Reshaping a minibinder for a thioredoxin fold protein

The target is a thioredoxin fold domain-containing protein from Acidithiobacillus. Its site combines a partly hydrophobic helix with neighbouring strands that display several arginines.

Target sequence: MYDFQDHNCPYCHALYENEVPLIKAGKLTVRYVPVAFLTPSSPEEAADWLLSPDPLKTLNQFETIVGKAFRSGSYRYLPKEKPSKKILKELKENYYMMDALGFSGTPAVLYRVKDGQLGRIPGLMSKRQLAVLLPKLQ

The starting minibinder, 70 residues long: DFEKLLKKLARLLKKKDKLEAKIKKKGHATKKEKKELKRISIKAADVAEKIIDRYLDEIEGETTGGRRRR

The two are predicted to dock like this:
């Protein structure tokens, strides 16, 4: 399952929270596809994550920081890295792909069912929707 | 080649959406239409994965060393 996301998106964080119990249980594998159009700092924050030597730890730290900020209504600092031209190209191509898939924003989920067919879900998936989807995933 | 793959994905999805709209207007799908939808959907999934996985196959330093979930 592929999630198009930006750490500055509150609904992206909500989707992450719904996914975490399934990921920790080994029942769900998610690949996060970064897009960086929500804030001026999004490209630098995505670059720090993409360059991380431990990307799972970095994601969990980022989601903890943004989760606290979203609940309190406060602004939180995420680690930043100056994006290379290569990283900027990756982020731009991820955005174009999201657009080609018919997604108008984040979060957005791309998946493949057991018979090989494409699935597309624009927006937040609830825990119940994930539970219904989980046995169908390839 | 990202642009080539993206154009192919867009064409497949446009074809899929057009066929789905036709079926919805009719209120039913024929056996041929169900088979064609499945074929298009599988091909679109193949192309979409090929695009996303490019960064795994094009490891030039750590840009694809980003997010992996288990």

All structures here, and every verdict on binding, are computed rather than measured.

The binder has two helices and a tail of loops and short strands. On its first helix, F2, L6, L9 and L13 lie along the target helix from E93 to L101. Its second helix rests I51 and I52 against target M97. Binder acids meet the target's arginines: D17 pairs with R120, D46 and E49 with R112, and D53 with R31. Each round makes swaps in the running best binder, and they carry forward only if predicted binding improves.

What do E60D, E62K and G65K do in the tail? Result: predicted binding is about the same. None of these positions had a stable contact. The pose shifts and binder E58 pairs with target K86, but D60 and K62 only graze the target, and K65 stays free.

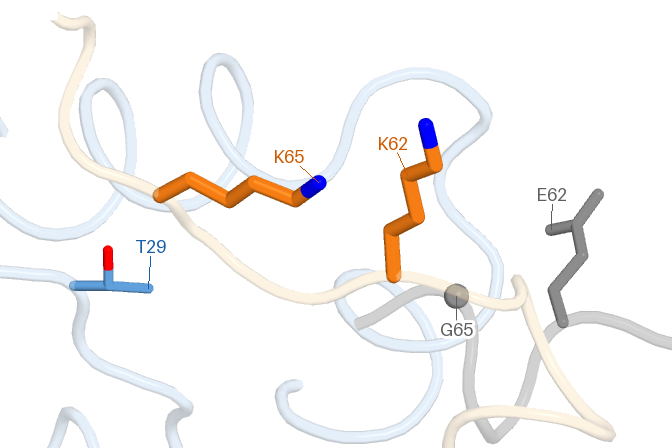
G65K and E62K near target T29, with old side chains gray, new ones orange and target residues blue. Here and below, any dashes link polar atoms that lie close in one sampled model; the text goes by what most predictions agree on, which may be fewer bonds.

How about L13M and E49D in the helices, with R67K in the tail? Result: affinity is expected to hold steady. M13 reaches beyond target L101 to L118 and R120, D49 keeps the salt bridge to target R112, and K67 pairs with target E90. Extra contacts need not add up to a gain.

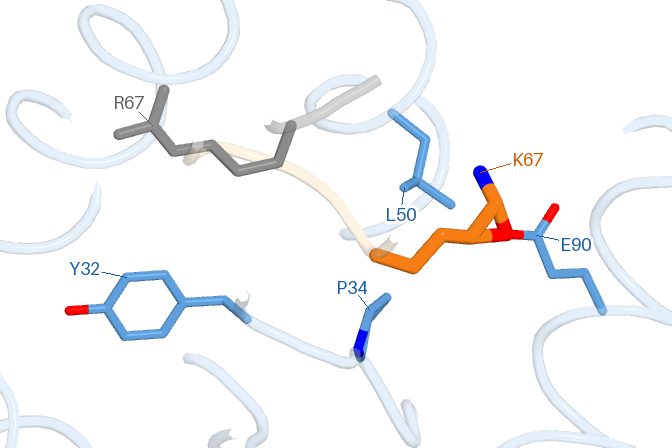
R67K with target Y32, P34, L50 and E90.

What happens with the tail swaps I59V and G61T? Result: the design is predicted to bind better and becomes the running best. V59 gives up a faint contact with target K86, while threonine rests on target P55, which glycine did not reach. Binder R54 also gains hydrogen bonds to target E90 and N94. Either swap could be responsible.

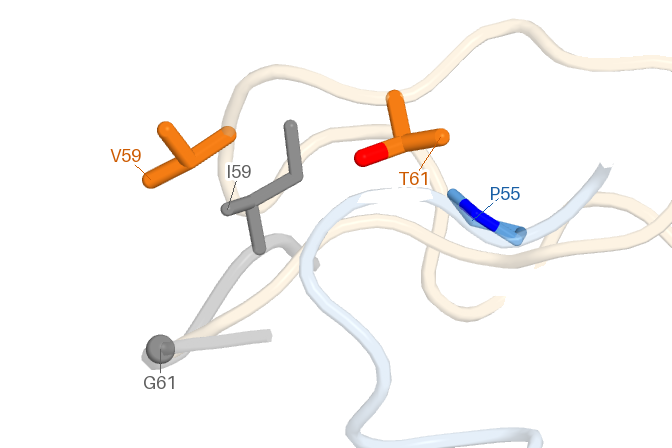
G61T and I59V with target P55.

What if the helices take F2H, L13H and Y55N? Result: this is expected to reduce affinity sharply. All three new side chains find hydrogen bonds, but position 2 leaves target Y96, the pose shifts, and binder D17 loses target R120. Polar groups may be poor substitutes along this greasy helix.

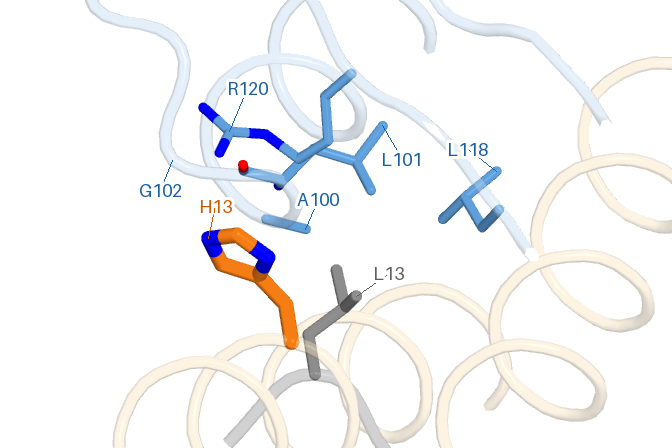
L13H among target A100, L101, L118 and R120.

How do K16Y in the first helix and T61G in the tail loop fare? Result: predicted binding hardly moves. Tyrosine removes a positive charge near target R120, while glycine gives up target P55. The effects may cancel, or both may be small in this pose.

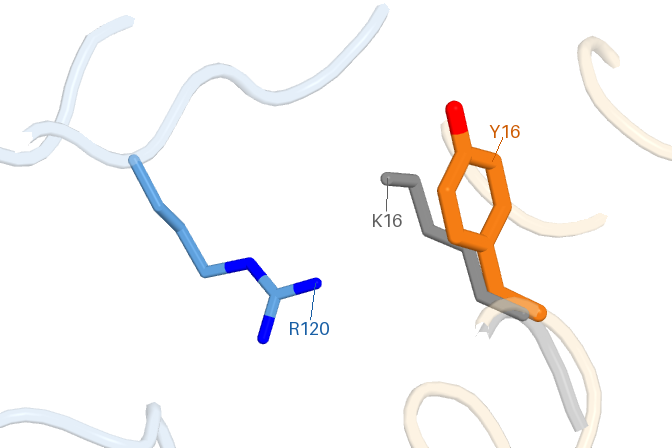
K16Y beside target R120.

What comes of D46K, A48L and Y55L in the second helix? Result: the design is predicted to bind far worse. Both leucines gain hydrophobic contacts, including target M97, but the pose shifts and position 46 loses its salt bridge to target R112. Charge reversal is a plausible cause, as is added bulk at 48.

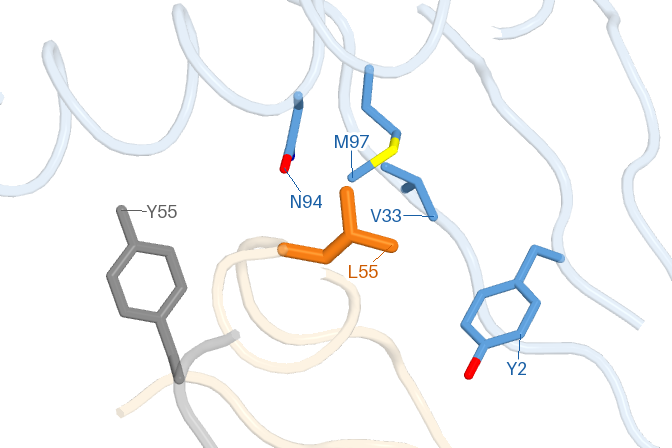
Y55L with target Y2, V33, N94 and M97.

And E49K with D53F, on the same helix? Result: the pair is predicted to diminish binding greatly. The acids had paired with target R112 and R31, and neither replacement holds a contact. Lysine and phenylalanine seem ill suited to this positive patch, though their effects cannot be separated.

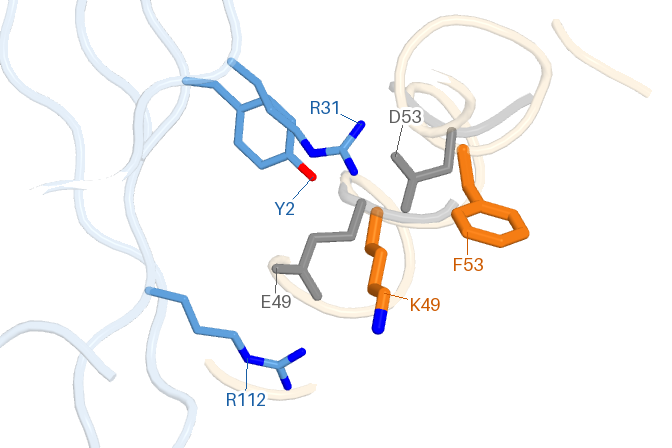
E49K and D53F with target Y2, R31 and R112.

What if D57V, in the loop after the second helix, accompanies E60D and E62K? Result: this is expected to enhance affinity, and it becomes the running best. The pose shifts and three idle positions engage. V57 sits against target L50 and E90, with a backbone hydrogen bond to target N94. D60 pairs with target R31, and K62 meets target T29.

In this pose, binder V59 and T61 also bond backbone to backbone with target Y32 and V30, as adjacent strands do in a sheet. E60D and E62K were in the neutral first round, which hints at a role for valine, but the surrounding sequence differed.

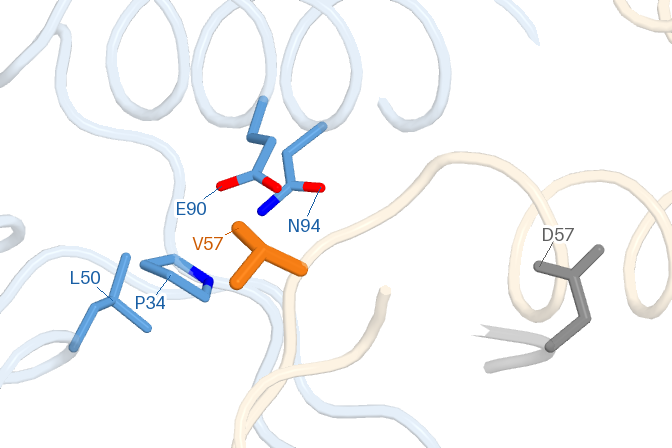
D57V with target P34, L50, E90 and N94.

How does that stretch respond to V57G and D60E? Result: expected affinity is essentially unchanged. Glycine loses valine's packing but keeps the backbone bond to target N94. E60 still touches target R31, without the salt bridge. Neither old side chain appears indispensable.

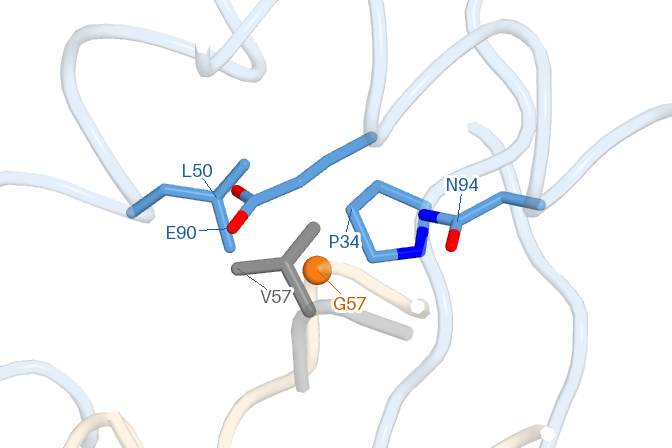
V57G near target P34, L50, E90 and N94.

What about L56R, V57W, V59I and G66F across the tail? Result: the design is predicted to bind much worse. R56 gains a salt bridge to target E93, and F66 covers target L50 and P55. However, W57 lacks the backbone bond to target N94, and I59 loses target L56. The larger residues may keep the tail from seating well.

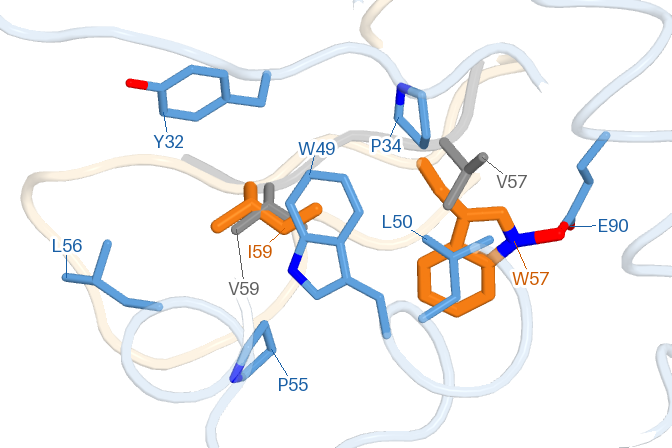
V59I and V57W with target Y32, W49, L50, P55 and E90.

What do G65S and R69D do near the tail's tip? Result: no real change in binding is predicted. Position 69 no longer puts a positive charge near target R31, but both new residues merely brush the surface.

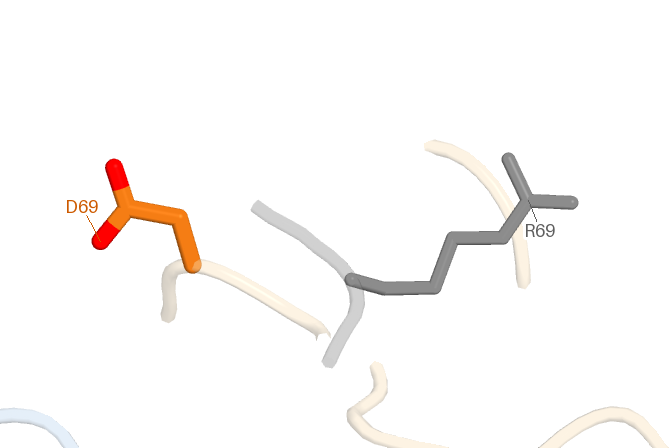
R69D, with no target residue near enough to draw.

How does S41K in the second helix combine with L56H, G65F and R69Q in the tail? Result: the set is expected to reduce affinity substantially. K41 still bonds to the backbone of target L118, while F65 and Q69 hold no contacts. H56 loses leucine's close fit against target E93, N94 and M97, the likeliest explanation.

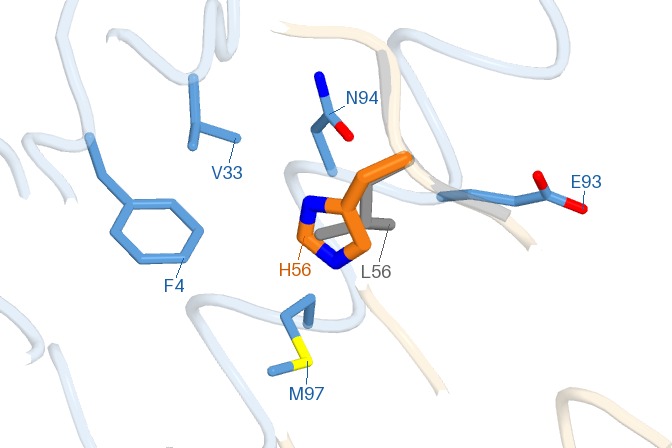
Binder L56H with target V33, E93, N94 and M97.

What follows from D46S, A48M and I52Q in the second helix, plus V59I in the first strand? Result: a large drop in binding is predicted. S46 loses the salt bridge to target R112, and Q52 leaves target M97, although M48 gains packing there and I59 keeps its strand pairing. Once again, losing D46 coincides with enlarging A48, so the blame stays unresolved.

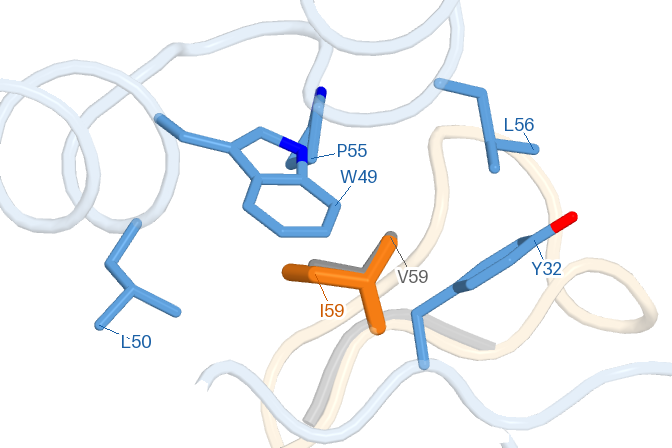
V59I among target Y32, W49, L50, P55 and L56.

What about K8E and K34R in the helices, together with T61G? Result: the design is predicted to bind worse. Positions 8 and 34 have no lasting contacts either way. T61, however, now nestles among target I23, V30, Y32 and L56, and glycine trades this for a backbone bond to target I23. That richer setting may explain why a swap tolerated earlier seems costly here.

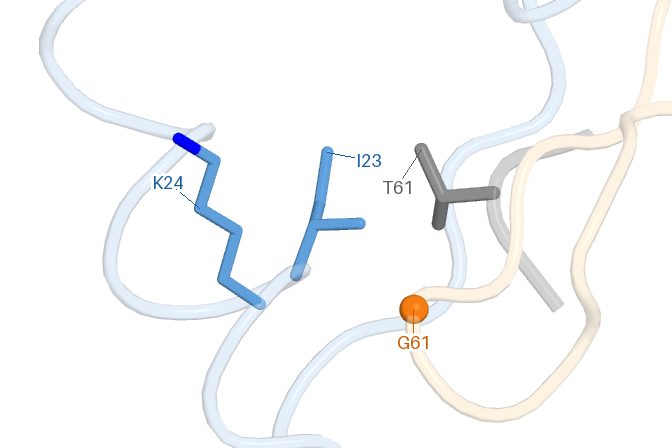
T61G near target I23 and K24.

How does the tail take V57P, D60E, T61G and K62E? Result: these are predicted to diminish binding. Proline, which has no backbone NH, keeps the packing but loses the bond to target N94. The salt bridge from 60 to target R31 goes too, as do threonine's packing and the contact from 62 to target T29. Several losses may contribute.

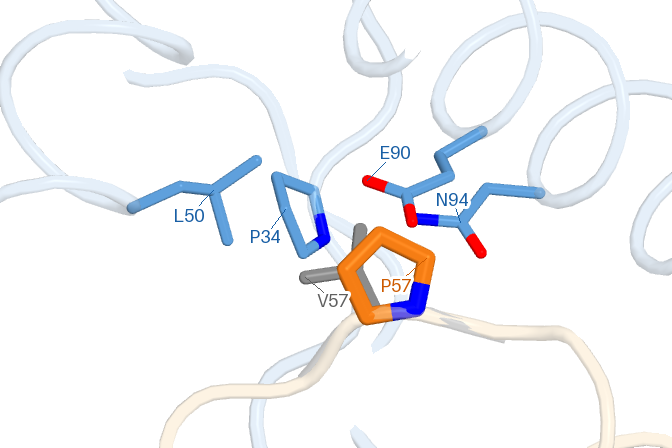
V57P with target P34, L50, E90 and N94.

What if L13M, E49S and I52V in the helices join K62A in the tail? Result: the design is predicted to bind about as well as the running best. S49 gives up the salt bridge to target R112, and V52 keeps target Y2 but leaves M97. Meanwhile, M13 adds target L118, A62 stays on target T29, and binder E20 pairs with target R120. The gains may offset the losses, and an acid at 49 appears optional.

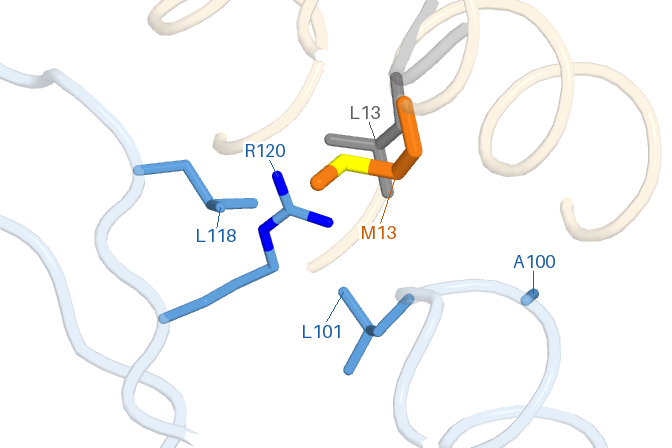
L13M with target A100, L101, L118 and R120.

What happens with L6Q, K16R and I52L in the helices and V57L in the loop? Result: affinity is expected to fall steeply. Q6 loses target M97, and L57 lacks the backbone bond to target N94. L52 keeps its partners, while R16 bonds to target L118 but remains near the positive target R120. The losses at 6 and 57 are reasonable suspects.

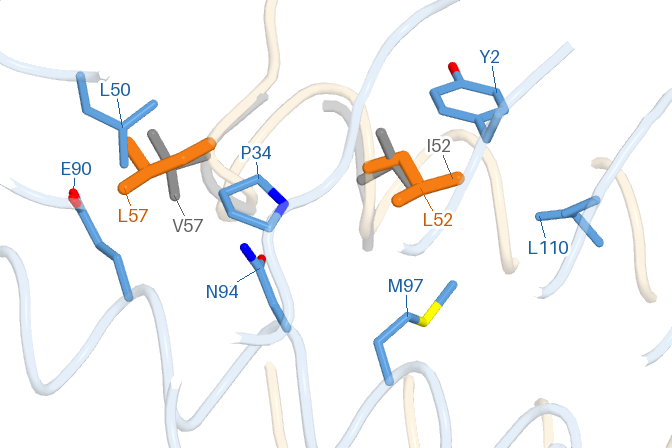
V57L and I52L with target Y2, L50, E90, N94 and M97.

How does E49L in the second helix fare with E58S, G65I and G66V in the strands? Result: the set is predicted to boost binding and becomes the running best. L49 exchanges the salt bridge to target R112 for packing against target Y2, and S58 holds target R31 by a hydrogen bond instead of a salt bridge. V66 settles on target L50 and P55, while I65 only skims P55. Added hydrophobic contact may outweigh the lost charge pairs, though no single swap can be credited.

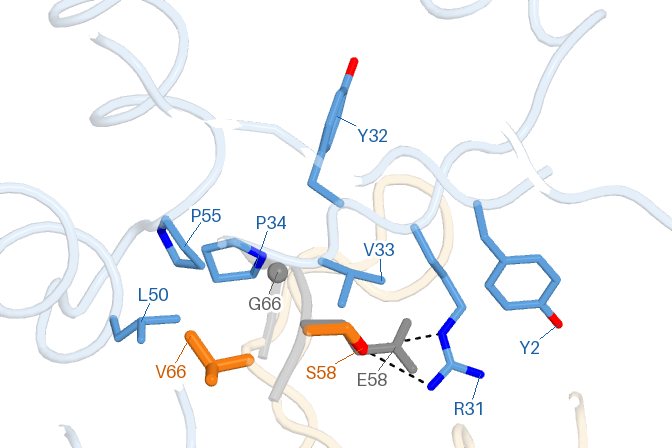
E58S and G66V with target R31, L50 and P55.

This design is the overall best, carrying E49L, D57V, E58S, I59V, E60D, G61T, E62K, G65I and G66V. It is predicted to bind far better than the start, and its interface is modelled with confidence.

Final sequence: DFEKLLKKLARLLKKKDKLEAKIKKKGHATKKEKKELKRISIKAADVALKIIDRYLVSVDTKTTIVRRRR

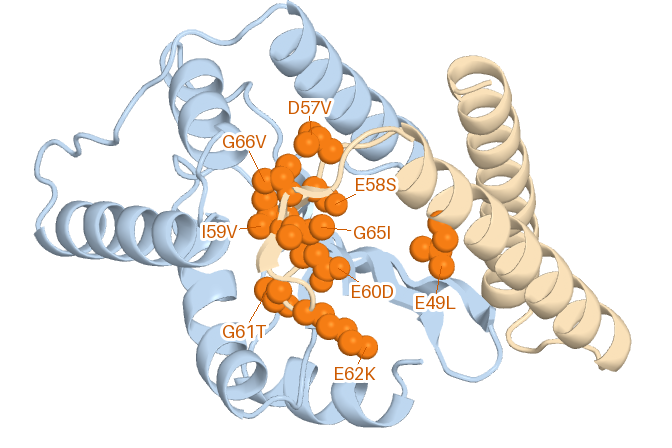
The whole final complex, with the target pale blue, the binder pale orange and side chains that differ from the start as orange spheres.

For this target, the predictions favor hydrophobic side chains at binder positions 2, 6, 9, 13, 51, 52 and 56, along the target helix that holds Y96, M97 and L101. They also favor keeping acids at 17, 46 and 53, opposite target R120, R112 and R31, whereas position 49 can be leucine. The tail does best paired with the target strand at V30 and Y32, with valine at 59 and 66, threonine at 61, and a small residue at 57 whose backbone can bond to target N94.

Because swaps came in groups, the cautions are inferences. The predictions argue against polar residues on the hydrophobic face, lysine opposite target R112, added bulk at 48, proline or a large side chain at 57, and glycine at 61 once the tail is seated.